Antibody Fv design against the SCP2 domain of Xenopus laevis hydroxysteroid dehydrogenase-like protein 2

This site on the SCP2 domain mixes nonpolar helical surface with lysines and a glycine-containing loop. A binder has to cover the greasy patches while leaving the neighbouring charges and backbone groups either solvated or paired. Every structure and binding outcome here comes from computation, and none from experiment.

Target: ASPLQETFKAIERSVNEEAVKSTQGIYQFVLSGEESGNWFLDLKNDKGGVGKGEPSTKADVVMSMDSGDFIKMFAGKMKPTMAFMSGKLKIKGDMGLALKLEKILGQMN

Starting Fv: VH: QVQLVQSGAEVKKPGASVKVSCKGSGYTFALSLMHWVRQAPGQRLEWIGEILPGVGETKYNQKFKGRVTLTVDISASTAYMELSSLRSEDTAVYYCARMTRRPKVSFDIWGQGTLVTVSS VL: DVVMTQSPLSLPVTPGEPASISCRSSQSVVDSDGDTYFNWYLQKPGQSPQLLIYGASKLASGVPDRFSGSGSGTDFTLKISRVEAEDVGVYYCMQYLEDPYTFGQGTKVEIK

Folding the sequences together gives this model.
Amino acid sequence: ASPLQETFKAIERSVNEEAVKSTQGIYQFVLSGEESGNWFLDLKNDKGGVGKGEPSTKADVVMSMDSGDFIKMFAGKMKPTMAFMSGKLKIKGDMGLALKLEKILGQMN
Amino acid sequence: QVQLVQSGAEVKKPGASVKVSCKGSGYTFALSLMHWVRQAPGQRLEWIGEILPGVGETKYNQKFKGRVTLTVDISASTAYMELSSLRSEDTAVYYCARMTRRPKVSFDIWGQGTLVTVSS
Amino acid sequence: DVVMTQSPLSLPVTPGEPASISCRSSQSVVDSDGDTYFNWYLQKPGQSPQLLIYGASKLASGVPDRFSGSGSGTDFTLKISRVEAEDVGVYYCMQYLEDPYTFGQGTKVEIK
């Protein structure tokens, strides 16, 4: 599997009812660069989930960045706040959910 | 369980190159930084560089820039360190070590070490 | 480069007695969020280094609680409350806030 697919598999392993209850949001990731594509993280409905493409209900926050930078962010090499401040991460929608991304990252090993 | 297993000892002449491998298992290889560190006899540990396998991005200790190349084979969960233009001062045990994501804990797991001997 | 300076460099000990090792960094190893990027490692004879303490004060998995770490900013201390025979080896401090990551000189702990 590609590094990006492995990243979303790792995110999916961290999805559970507690994460859904504590987050209550749907993230859309719009990734560009070497591996481009759309992915979603649903931490609002049912038991939550991860998928390629668009979520079944409207995303609460849309996060756009280069796929390599996305992997760096989830690997812990780049903080989401610094990615945003440097312009590498573009955020549209619920900024409160965007800020919760650090906590979500803390659930992956 | 998390494990890093390195290739065996090498004996090289000055001017040659060496390539040491480090196979990781028990964790998500693509998402954890892999570091390389060496220890010459009687000397302190010395950081060589890092690679993020999922991206291929590297950073090198400037001391080694131009002589070291870090690469990965994601499908084999294996990292490689190649050191060129070897000198006797490069005789050392070379280690791979990983960094965790959260909490960010550097070098929680180390490989067993690979002795590289450079002699004429 | 951040210079890490350990003292003492050699520490002969008697089993059952306490031991203390200091490490000073040439600049702070705490980031803007208050996270400390400072670890202690033990390298037992013939072995790879092993993590003892991370974040200056947190015990790594499987490390006995006779080990403790403290300190902040630039001054850090590792303590062993009651030294045991298996504690011999070389202890290293390390910072990983700034590139290049740097280690102290090592403190050799041995039974006298």

Numbering is sequential along each chain. Binder residues are marked VH or VL, and unmarked residues belong to the target.

In the starting model, VH E57 pairs with K72, VH E50 with K77, and VL D31 and VL D33 with K79. VH L52 and VH V55 rest on the helix around K72, while CDR-H3 reaches F74, A75 and the target's C-terminal end.

Round 1. Judged against the starting design, VH E57D has a predicted hold that is neither firmer nor looser. The shorter CDR-H2 acid keeps its packing and salt bridge with K72 and adds a bridge to K77. The extra pairing brings no evident benefit, and the mutation is set aside.

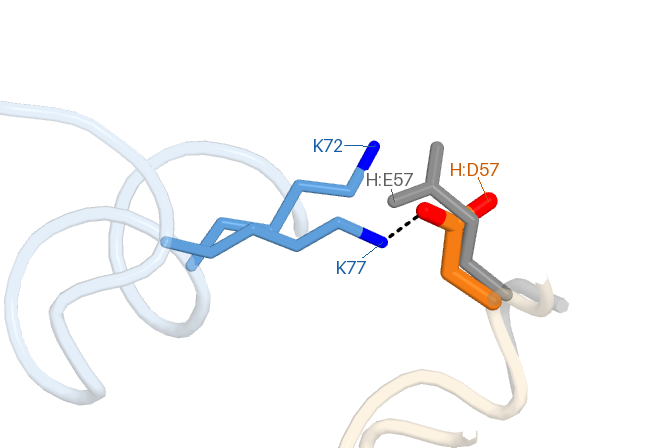
VH E57D beside K72 and K77, with the old side chain gray, the new one orange and target residues blue. The close-ups each come from a single predicted structure, whose polar contacts are dashed; some don't hold up in repeat predictions, and the text doesn't count them.

Round 2. VL D33Y seems to hurt predicted binding badly. It replaces a CDR-L1 aspartate that pairs with K79 by a bulky, neutral ring. Losing that charge partner may be the cause, but the modelled complex is too uncertain to show what the tyrosine does. The aspartate stays.

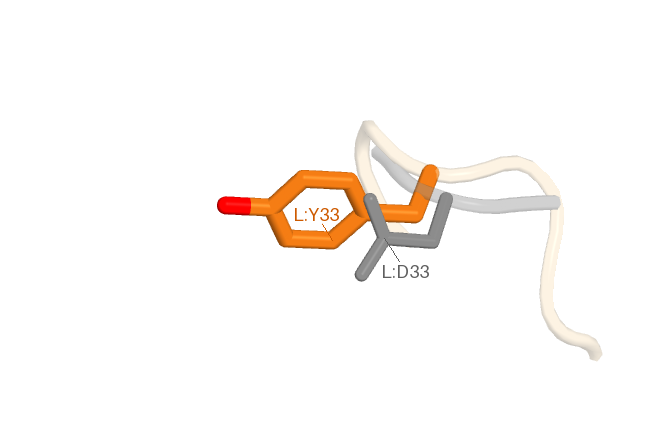
VL D33Y, with the old binder laid onto the new pose and no target residue near enough to draw.

Round 3. Modelled with the target, VH R102W is seemingly a stronger binder. In CDR-H3, the arginine touches only L105, whereas tryptophan lies against F74, P80, L101, E102 and L105 and makes a main-chain hydrogen bond with F74. Neighbouring VH P103 also gains contacts. Broader coverage of this largely nonpolar patch plausibly helps, and the variant becomes the best design so far.

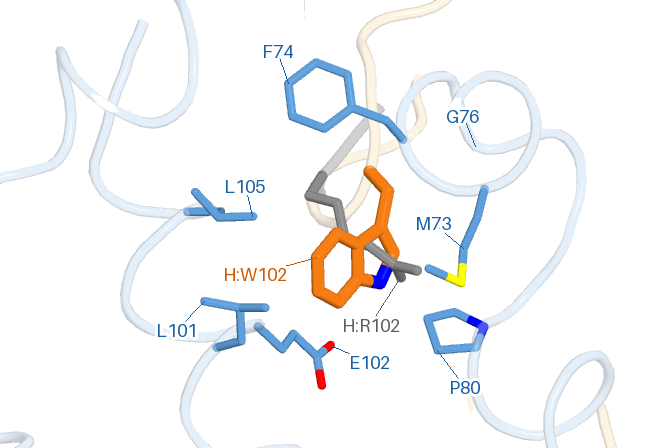
VH R102W, overlaid in the new pose, among M73, F74, G76, P80, L101, E102 and L105.

Round 4. Against the best design so far, VH W102N is predicted to hold about equally well. The ring's contacts go, the pose shifts, and asparagine touches G106 and hydrogen-bonds to its backbone. New contacts from VH T28 to A10 and VH A30 to E6 may compensate, suggesting that broad packing by this residue is not the only workable arrangement. Tryptophan is retained.

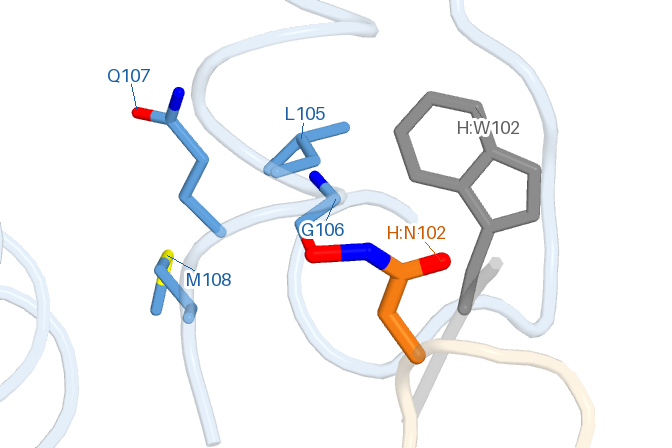
VH W102N, overlaid in the new pose, near L105, G106, Q107 and M108.

Round 5. VH P103R appears neutral for predicted binding. The CDR-H3 proline sits against E102, L105 and G106, while arginine finds no lasting partner. VH A30 gains contacts with P3 and E6, perhaps offsetting the loss. Proline stays.

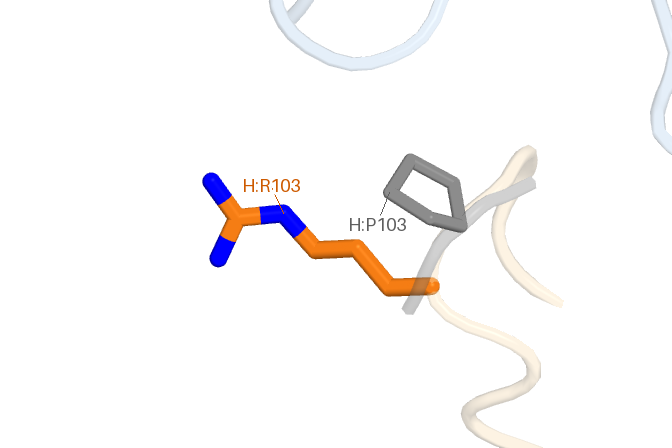
VH P103R, overlaid in the new pose, with no target residue near enough to draw.

Round 6. The variant combining VH E50Q and VH R101F is modelled as a far weaker binder. Beforehand, the CDR-H2 glutamate pairs with K77, and the CDR-H3 arginine touches F74, A75 and M108 and hydrogen-bonds to the L105 backbone. The replacements remove both charges, and no reliable pose emerges. Either mutation could be responsible, and both are dropped.

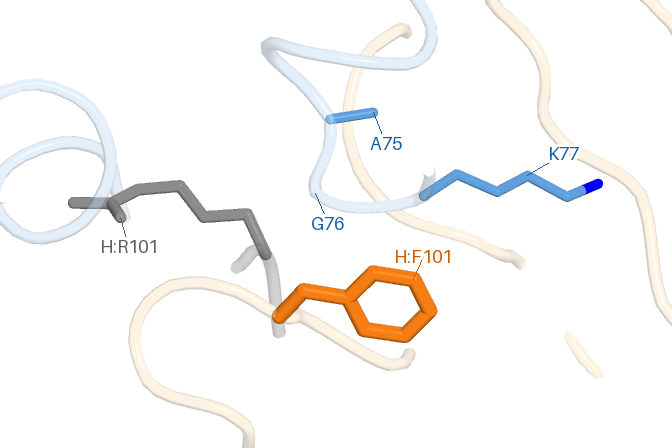
VH R101F, overlaid in the new pose, near A75, G76 and K77.

Round 7. Compared with the best design so far, VH W102F has a looser predicted hold. Phenylalanine is smaller than tryptophan and lacks its ring NH, but the pose is too uncertain to tell which contacts around F74 and P80 survive. Since asparagine is tolerated in the same background, size alone cannot explain the result. Tryptophan remains.

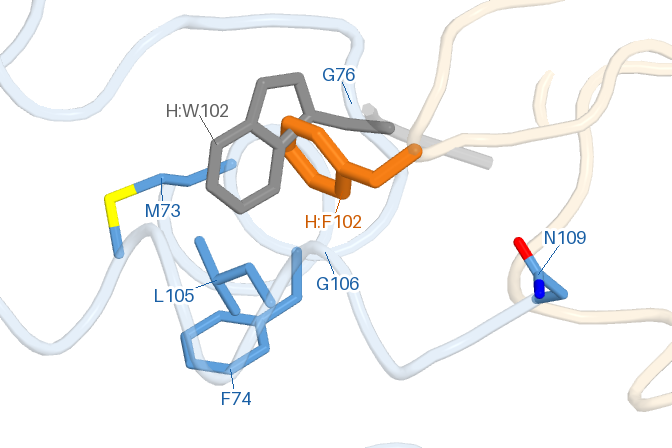
VH W102F, overlaid in the new pose, near M73, F74, G76, L105, G106 and N109.

Round 8. Together, VH E57D and VL Y96Q seem to help predicted binding. The aspartate bridges K72 and K77, where glutamate reaches only K72. In CDR-L3, neither tyrosine nor glutamine makes a consistent target contact. CDR-H3 also adjusts: VH R101 gains a hydrogen bond to the M108 backbone, and VH W102 meets K79 while leaving L105. VH E57D alone is neutral in round 1, but in a different background, so neither mutation can take sole credit. Both are carried forward.

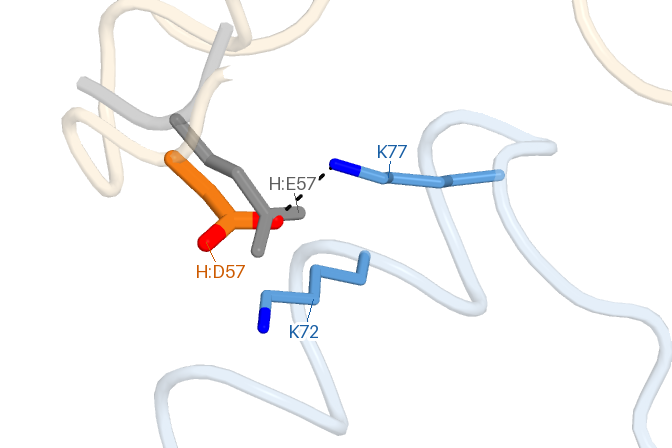
VH E57D with the target's K72 and K77.

Round 9. In the modelled complex, VH W102Q looks like a weaker binder. Tryptophan here lies against K79 and E102. Glutamine keeps K79, loses E102 and hydrogen-bonds to the G76 backbone, while VH R101 loses its contacts with A75 and M108. The cost may therefore extend along the loop, and the mutation is dropped.

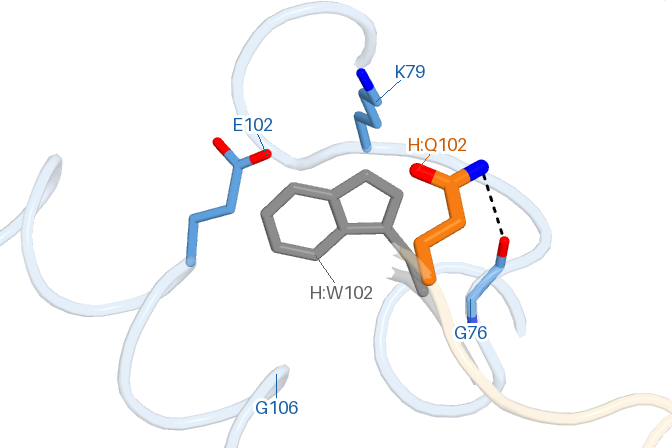
VH W102Q near G76, K79, E102 and G106.

Round 10. Judged against the best design so far, VH L33F has a much firmer predicted hold. The CDR-H1 leucine touches K77, whereas phenylalanine settles on A75 and G76, small residues that probably let a flat ring approach the backbone closely. VH W102 gains hydrogen bonds to the M73 and G76 backbones and contact with K77, which may contribute too. The gain comes despite losing the salt bridge from VH E50 to K77, and the mutation is kept.

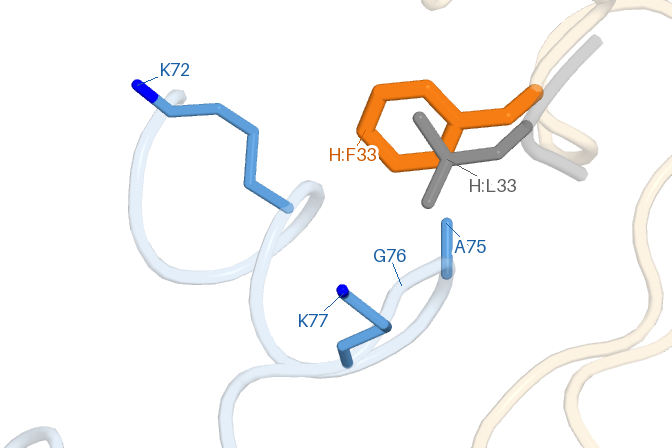
VH L33F near K72, A75, G76 and K77.

Round 11. VH L31F appears to damage predicted binding severely. This CDR-H1 ring keeps the leucine's contacts with E6, T7 and F74 and adds A10, while VH D57 loses its packing against K72. These modest changes do not explain so large a drop. Leucine stays.

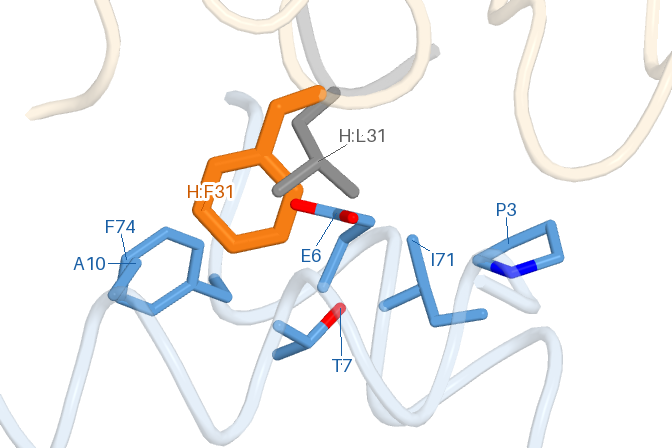
VH L31F among P3, E6, T7, A10, I71 and F74.

Round 12. Modelled with the target, the reversion VH W102R is seemingly a far weaker binder. Arginine hydrogen-bonds to the M73 and M78 backbones and forms a salt bridge with E102, but gives up the tryptophan's packing on K77, P80, L105 and G106. VH K59 also comes close to the like-charged K77. The new polar contacts apparently cannot repay these costs, so tryptophan is kept.

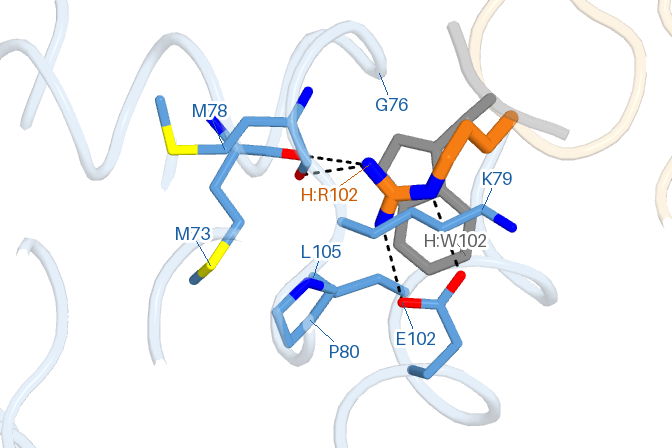
VH W102R among M73, G76, M78, K79, P80, E102 and L105.

Round 13. With VH W102N and VL D33N, the predicted hold is much looser than that of the best design so far. The tryptophan's network and the aspartate's bridge to K79 both vanish, and neither asparagine engages the target steadily. The pose shifts, taking VH F33 off A75 and G76. The tolerance seen in round 4 may not extend to this background, or the lost charge may dominate. Neither mutation is kept.

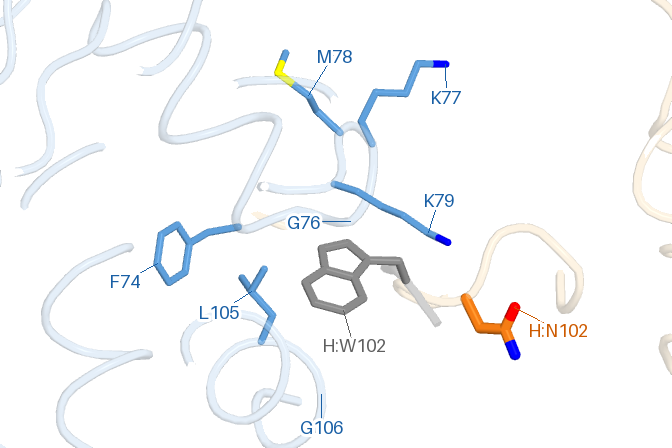
VH W102N, overlaid in the new pose, near F74, G76, K77, M78, K79, L105 and G106.

Round 14. The CDR-H2 pair VH L52F and VH D57E seems to hurt predicted binding. Phenylalanine touches I71, K72 and A75 just as leucine does, and glutamate preserves the K72 bridge. VH V55 loses I71, hinting at a poorer local fit, but the contacts give no clear explanation and the two effects cannot be separated. Both are dropped.

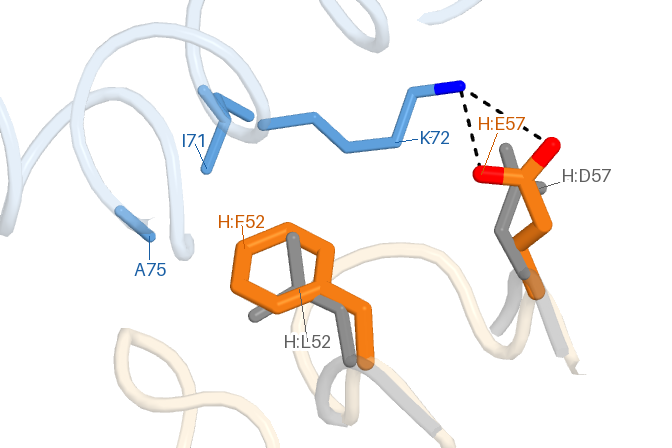
VH L52F and VH D57E near I71, K72 and A75.

The best design overall comes from round 10. It carries VH L33F, VH E57D, VH R102W and VL Y96Q, and is predicted to bind far better than the start, with a confidently modelled interface.

Final Fv: VH: QVQLVQSGAEVKKPGASVKVSCKGSGYTFALSFMHWVRQAPGQRLEWIGEILPGVGDTKYNQKFKGRVTLTVDISASTAYMELSSLRSEDTAVYYCARMTRWPKVSFDIWGQGTLVTVSS VL: DVVMTQSPLSLPVTPGEPASISCRSSQSVVDSDGDTYFNWYLQKPGQSPQLLIYGASKLASGVPDRFSGSGSGTDFTLKISRVEAEDVGVYYCMQQLEDPYTFGQGTKVEIK

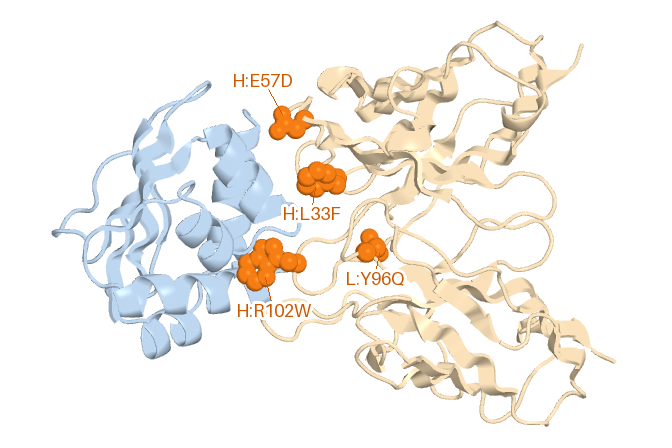
The final complex, with the target pale blue, the binder pale orange and the side chains that differ from the start as orange spheres.

The predictions favor aromatic packing around the target's G76 loop, flanked by acids for its lysines. Phenylalanine at VH 33 covers A75 and G76, while tryptophan at VH 102 combines backbone hydrogen bonds with packing from K77 and P80 across to L105. Beside it, VH R101 hydrogen-bonds to the F74 and L105 backbones and seems worth keeping, although it is changed only as part of a pair. VL D31, VL D33 and VL D35 surround K79, and VH D57, favored together with VL Q96, pairs with K72. Aliphatic side chains suit the helical contacts at VH 31 and, less certainly, VH 52.

The predictions argue against phenylalanine at VH 31, against removing the acid at VL 33, and against exchanging VH W102 for phenylalanine, glutamine or arginine. Asparagine matches that tryptophan only in an earlier design with a shifted pose. Extra salt bridges and larger rings do not reliably improve predicted binding, so each is best judged by its effect on the neighbouring contacts.